A minibinder against an IRS-type PTB domain

A phenylalanine on a strand of the target lay where a helix and a strand of the starting binder both met the surface. The target was an IRS-type PTB domain-containing protein from sea stars (Asteroidea), and the binder was 94 residues long. Nothing was measured experimentally; all structures and binding effects were computed.

Target sequence: MGGQQSTNGTDAYKVDIFGDSMRKKFDRGELKVTATHLCFVGAKNNFEWPLGDLKRFGQGKKVFSVELLDHNDILNTREVIFRSKSAQVICEDFREKLAALEESISRPAPETAPMVEAVS

Starting binder: MSEEERKELLRRAKELLEKNGIDVKEYIVEVKPRKYEDEDGSVYPYYELYYSPKKEPKTRIRRLLKRGFIIFPPGESIEEVAKDFDEELKKYPQ

Folding the sequences together gives this model.
Amino acid sequence: MGGQQSTNGTDAYKVDIFGDSMRKKFDRGELKVTATHLCFVGAKNNFEWPLGDLKRFGQGKKVFSVELLDHNDILNTREVIFRSKSAQVICEDFREKLAALEESISRPAPETAPMVEAVS
Amino acid sequence: MSEEERKELLRRAKELLEKNGIDVKEYIVEVKPRKYEDEDGSVYPYYELYYSPKKEPKTRIRRLLKRGFIIFPPGESIEEVAKDFDEELKKYPQ
Repeated sequence: MGGQQSTNGTDAYKVDIFGDSMRKKFDRGELKVTATHLCFVGAKNNFEWPLGDLKRFGQGKKVFSVELLDHNDILNTREVIFRSKSAQVICEDFREKLAALEESISRPAPETAPMVEAVS
Repeated sequence: MSEEERKELLRRAKELLEKNGIDVKEYIVEVKPRKYEDEDGSVYPYYELYYSPKKEPKTRIRRLLKRGFIIFPPGESIEEVAKDFDEELKKYPQ
């Protein structure tokens, strides 16, 4: 008998966080993408953004970036950039969490309570 | 950044979007030049490519899922940028 649903597959990724056009590394820490938030826990700073407060996200070879709806006064930017060798994995994780969040908000009332998805 | 380089990157980006099944007539495509400053104070240009559907979905989460942008490394040639973009498009169906 498995216990409860363990849906919080939250990996932590080592990142450098930048504001202000990648000019100066602001902090170093771990980034987590939860079911509802983007969370950074650093040596000196912590940041937390609900996924719905993000305007865009993007990636490059070694960067994952988000554009905020509102300017962040501490980072002095609307574009937060995370430098990481895991940038593509972070972006995939972020995309998966967004899709799950969108599905959970948009799901009509279930006719039944199935625990099993389609099997391939 | 020169206007010529921006126009060429934009042209190449639209071609690559079309090649990968994205109807660019239904998208807004933009290239934004940015600056990267190294720890020693050297400044390098880099580019961000943005694309979003002209008919935006109604919810913020769906809009976020349909928008894309790509950050290209500082100092790459337009040919290298185009190659990187093509590779990204193949990884993520649009």

The binder's second helix rested against target Phe57, Leu98 and Glu102, while its third strand paired with the backbone of target Gln59. Each mutant was made from the incumbent, the best design so far, and compared with it.

The first mutant, E37Q+L64Y, declined from the starting design in predicted affinity. Binder Glu37 had touched target Arg23, and binder Leu64 had nestled among target Leu54, Lys55, Arg56, Phe57, Phe94 and Leu98. Tyrosine may have been too bulky there, but the mutant could not be placed reliably.

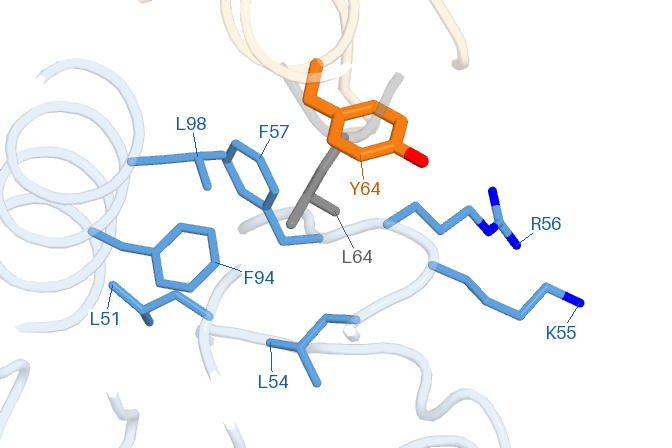
L64Y, with the old side chain gray, the new one orange and target residues, including Leu54, Phe57 and Leu98, blue. Dashes in these pictures mark polar contacts in a single prediction; a bond that most other predictions lack is treated as absent in the text.

For P73A+E76K, the model indicated impaired binding. Neither proline nor alanine at binder loop position 73 made steady contact. Binder Glu76 had formed a salt bridge with target Lys61, and its loss on charge reversal was a plausible cause.

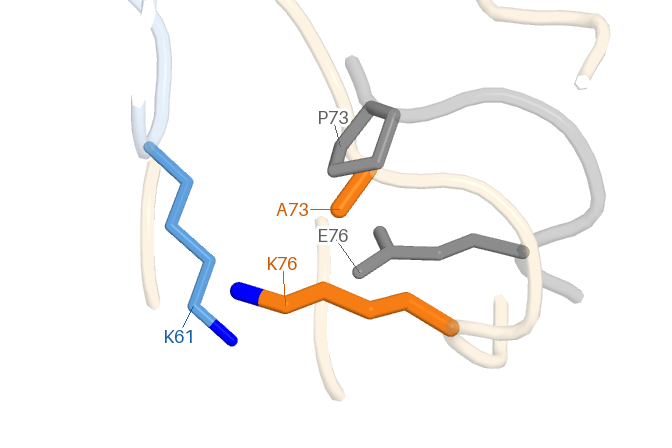
P73A+E76K with target Lys61.

With E37W+L64W, the modelled association seemed to deteriorate. No trustworthy arrangement emerged. Tryptophan is larger still than tyrosine, which again suggested crowding at binder position 64, although the change beside target Arg23 could have contributed.

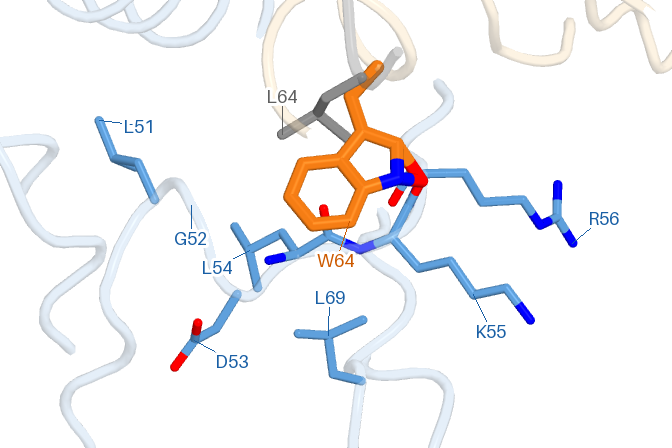
L64W with target Leu51, Leu54, Lys55 and Arg56.

Next came I61M+K91Q, for which predicted binding worsened. Binder Met61 kept the isoleucine's contacts with target Leu98, Leu101 and Glu102 and added Gly52, while binder Gln91 lost the lysine's hydrogen bond to target Gln88. Among other shifts, binder Arg67 lost its hydrogen bond to the target Lys55 backbone. These losses may have outweighed the gains.

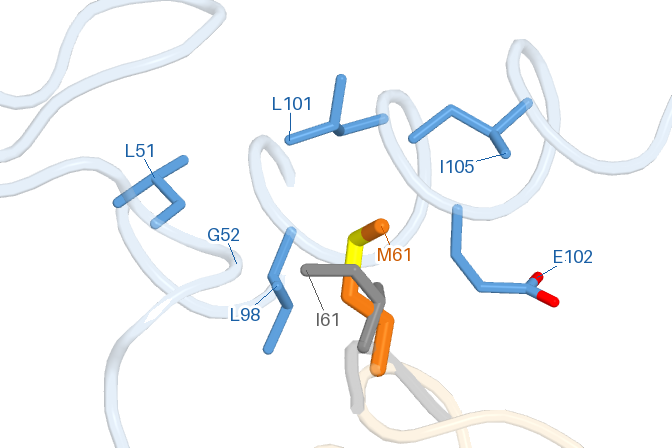
I61M with target Gly52, Leu98, Leu101 and Glu102.

Our model estimated that L64Y+F69Y diminished binding. Binder Phe69, on the third strand, had lain across target Arg56, Phe57, Gly58 and Ser65. The mutant's placement was uncertain, as with the earlier Tyr64 mutant, so the added hydroxyl at position 69 could not be judged separately.

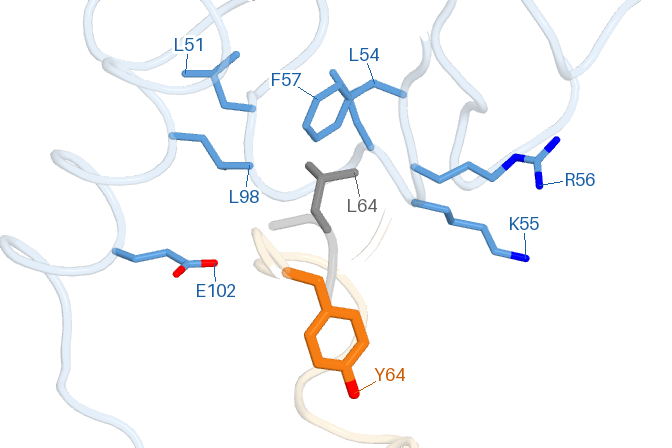
L64Y with target Leu54, Phe57, Leu98 and Glu102.

The predicted affinity of K35R+L64E fell far below the incumbent's. Binder Lys35 had only grazed target Ser21, so the likelier cause was the carboxylate at binder position 64, costly to bury among hydrophobic side chains. There was no dependable complex against which to check this.

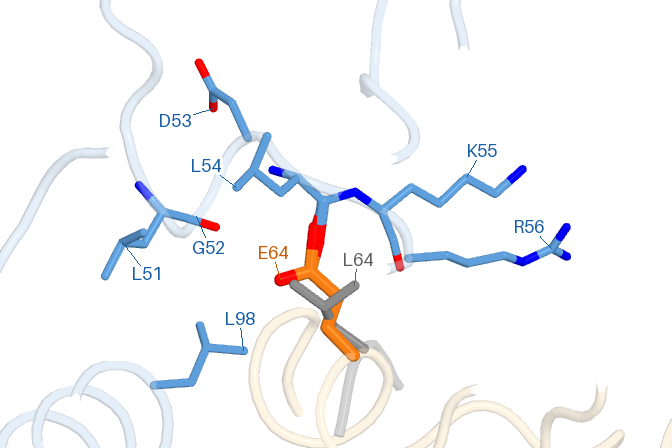
L64E with target Leu51, Asp53, Leu54 and Leu98.

Model output for K35Q+E76Y pointed to impaired binding. Binder Gln35 made no lasting contact, and binder Tyr76 leaned on target Lys61 in place of the salt bridge. Both replacements of Glu76 were consistent with that lysine preferring an acidic partner, though neither was tested alone.

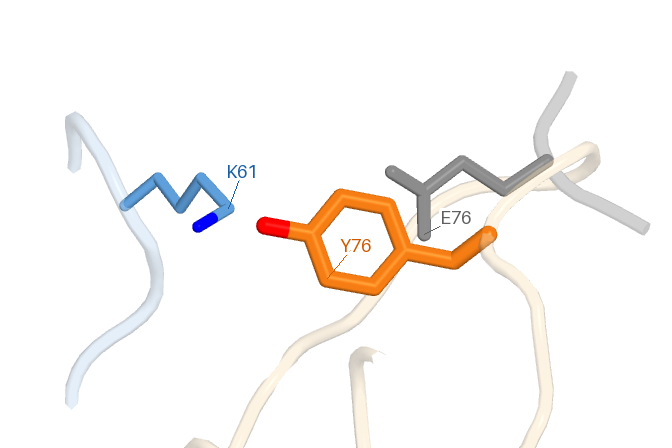
E76Y with target Lys61.

With M1P+Y51I, the computed association deteriorated sharply. Neither original binder residue had touched the target steadily, and the mutant had no reliable placement, so contacts did not explain the result. Tyr51, in the second strand, may have supported the binder's own fold.

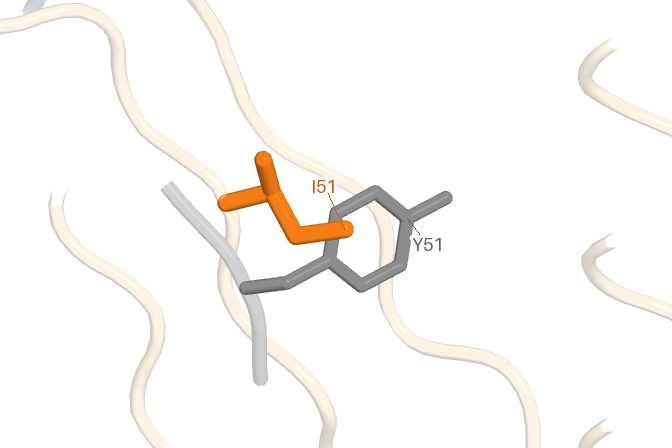
Y51I, with no target residue near enough to draw.

For T59N+R60K, the prediction was that binding improved, and this mutant became the incumbent. Binder Arg60 had hydrogen-bonded to the backbone of target Gly52 and touched target Leu69; Lys60 instead rested on Gly52 and formed a salt bridge with target Asp53. Binder Asn59 brushed target Glu102, Ile105 and Ser106, where threonine had made no steady contact. Either the charge pair or these light contacts could have helped.

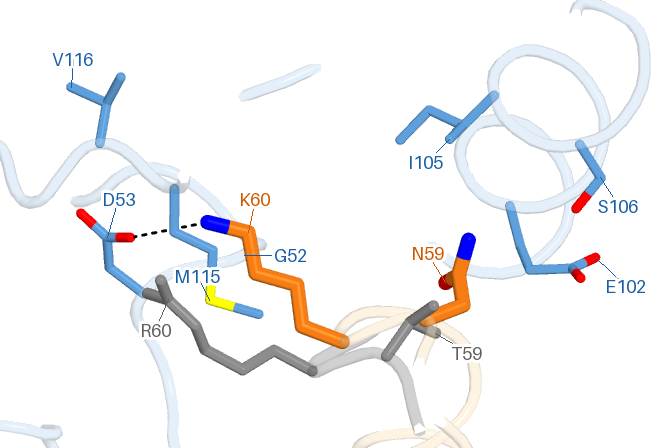
T59N+R60K with target Gly52, Asp53, Glu102, Ile105 and Ser106.

Our model estimated that G68Q+D84K boosted binding, and both changes were carried forward with T59N+R60K. Where glycine had offered no side chain, binder Gln68 lay against target Phe57 and hydrogen-bonded to target Arg95. Binder Asp84 had only skimmed target Lys61 in the incumbent, whereas the longer Lys84 reached target Gln59 with packing and a hydrogen bond. Elsewhere, binder Glu48 gained a salt bridge to target Arg56, and binder Lys60 lost its bridge to target Asp53. Both new side chains plausibly helped by engaging the target strand.

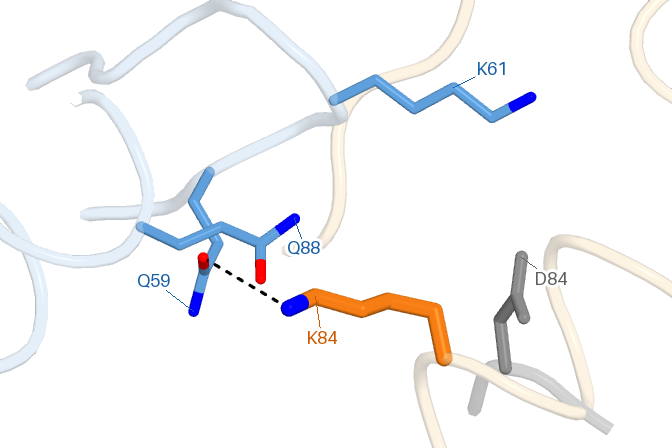
D84K with target Gln59, Lys61 and Gln88.

Predicted affinity for E37L+E39D declined from the new incumbent. There, binder Glu37 had made a hydrogen bond to target Ser21, backbone bonds with Met22 and Arg23, and a salt bridge to Arg23. Leucine merely touched Met22. The shorter binder Asp39 also lost the salt bridge to target Arg83, so either loss of polar pairing could have mattered.

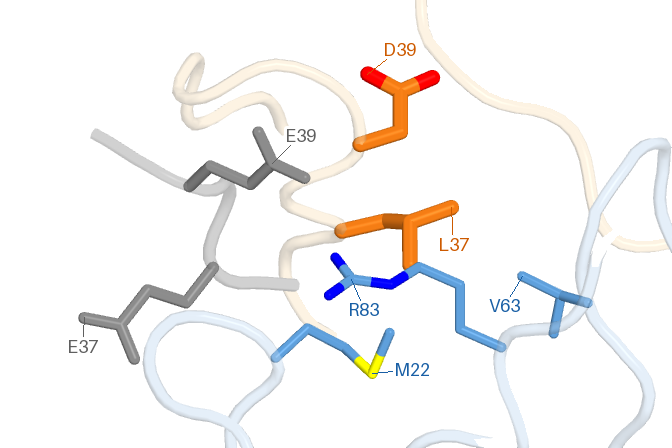
E37L+E39D with target Met22, Val63 and Arg83, the old binder overlaid on the new pose.

For K60I+E80T, the model returned greatly impaired binding. Binder Ile60 still touched target Gly52, but binder Thr80 lost the salt bridge that Glu80 had made with target Lys61. This again suggested that Lys61 favored an acidic neighbor, although removing the charge at binder position 60 may also have cost something.

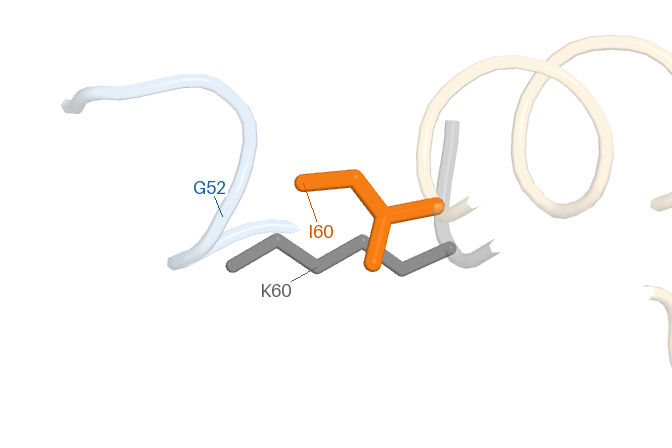
K60I with target Gly52.

With N59D+F69M, the modelled association seemed to deteriorate severely. Binder Met69 still contacted target Arg56, Phe57 and Gly58, but lost Ser65 and the backbone hydrogen bonds to Phe57 and Gln59. Binder Arg67 also lost its backbone pairing with target Phe57, suggesting that the flat ring had helped seat the strand. Binder Asp59, which only grazed target Ile105, may additionally have been repelled by target Glu102.

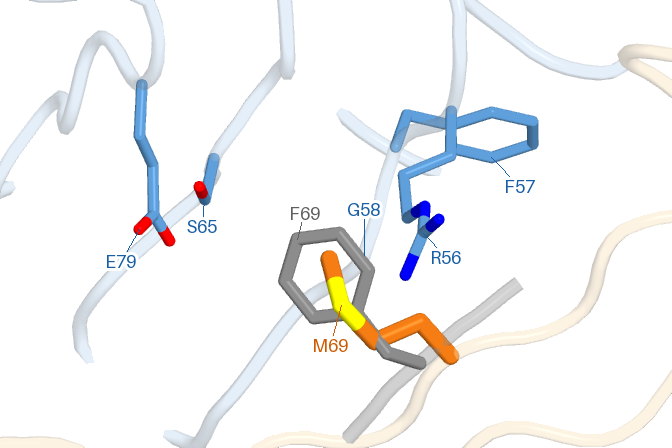
F69M with target Arg56, Phe57, Gly58 and Ser65.

In the case of Y46N+Y92M, computed binding worsened. Binder Tyr46 had covered target Ile81, and binder Tyr92 had lain against target Arg95. Neither replacement held a steady contact, so the loss of broad aromatic surfaces was a reasonable explanation.

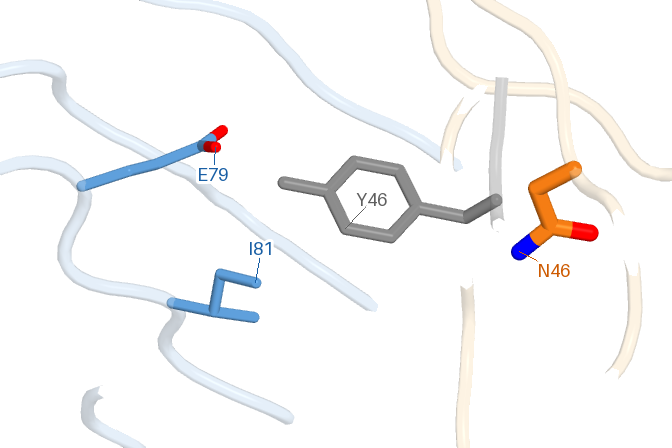
Y46N with target Glu79 and Ile81.

Our model estimated that E39D+R67N greatly diminished binding. This time binder Asp39 kept the salt bridge to target Arg83, which directed suspicion to position 67. Binder Asn67 retained the hydrogen bond to the target Lys55 backbone and contact with Arg56, but lost arginine's packing against Lys55 and backbone pairing with Phe57. The bridge from binder Glu48 to target Arg56 also disappeared.

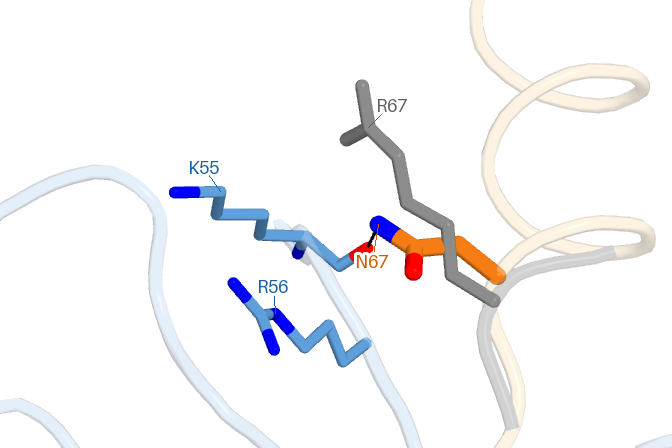
R67N with target Lys55 and Arg56.

Predicted affinity for D38E+R67N dropped steeply from the incumbent. Binder residue 38 made only glancing contact before and after. Here binder Asn67 kept the backbone pairing with target Phe57 yet again lost the packing against target Lys55. That shared loss suggested that arginine's long side chain mattered, though R67N was never tested alone.

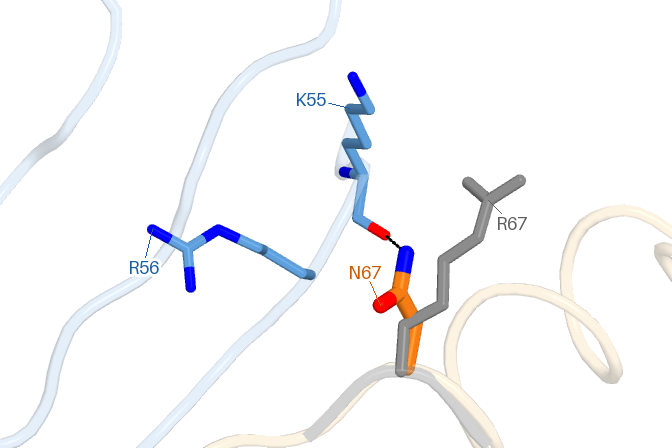
R67N beside target Lys55 and Arg56.

The best design overall carried T59N+R60K+G68Q+D84K and was predicted to bind far better than the start, with a confidently modelled interface.

Final binder: MSEEERKELLRRAKELLEKNGIDVKEYIVEVKPRKYEDEDGSVYPYYELYYSPKKEPKNKIRRLLKRQFIIFPPGESIEEVAKKFDEELKKYPQ

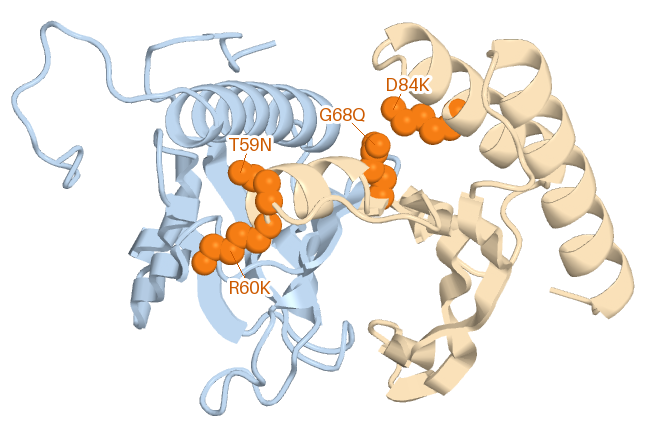
The final complex, with the target pale blue, the binder pale orange and the changed side chains as orange spheres.

Because changes came in pairs, the preferences of single positions remained inferences. At the center, the predictions favored binder Leu64 against target Leu54, Phe57 and Leu98, with binder Ile61 on the target helix. They also favored a binder strand paired with target Phe57 and Gln59, carrying a long Arg67, a hydrogen-bonding Gln68 and an aromatic Phe69. Around this core, the preferred binder had Asn59 and Lys60, Lys84 reaching target Gln59, tyrosines at 46 and 92, and glutamates at 37, 39 and 80 facing target Arg23, Arg83 and Lys61, respectively.

The predictions went against binders with aromatic or acidic residues at 64, asparagine at 67 or methionine at 69. They also disfavored those that gave up an acidic partner for target Lys61, and the one that replaced binder Met1 and Tyr51, although neither residue steadily touched the target.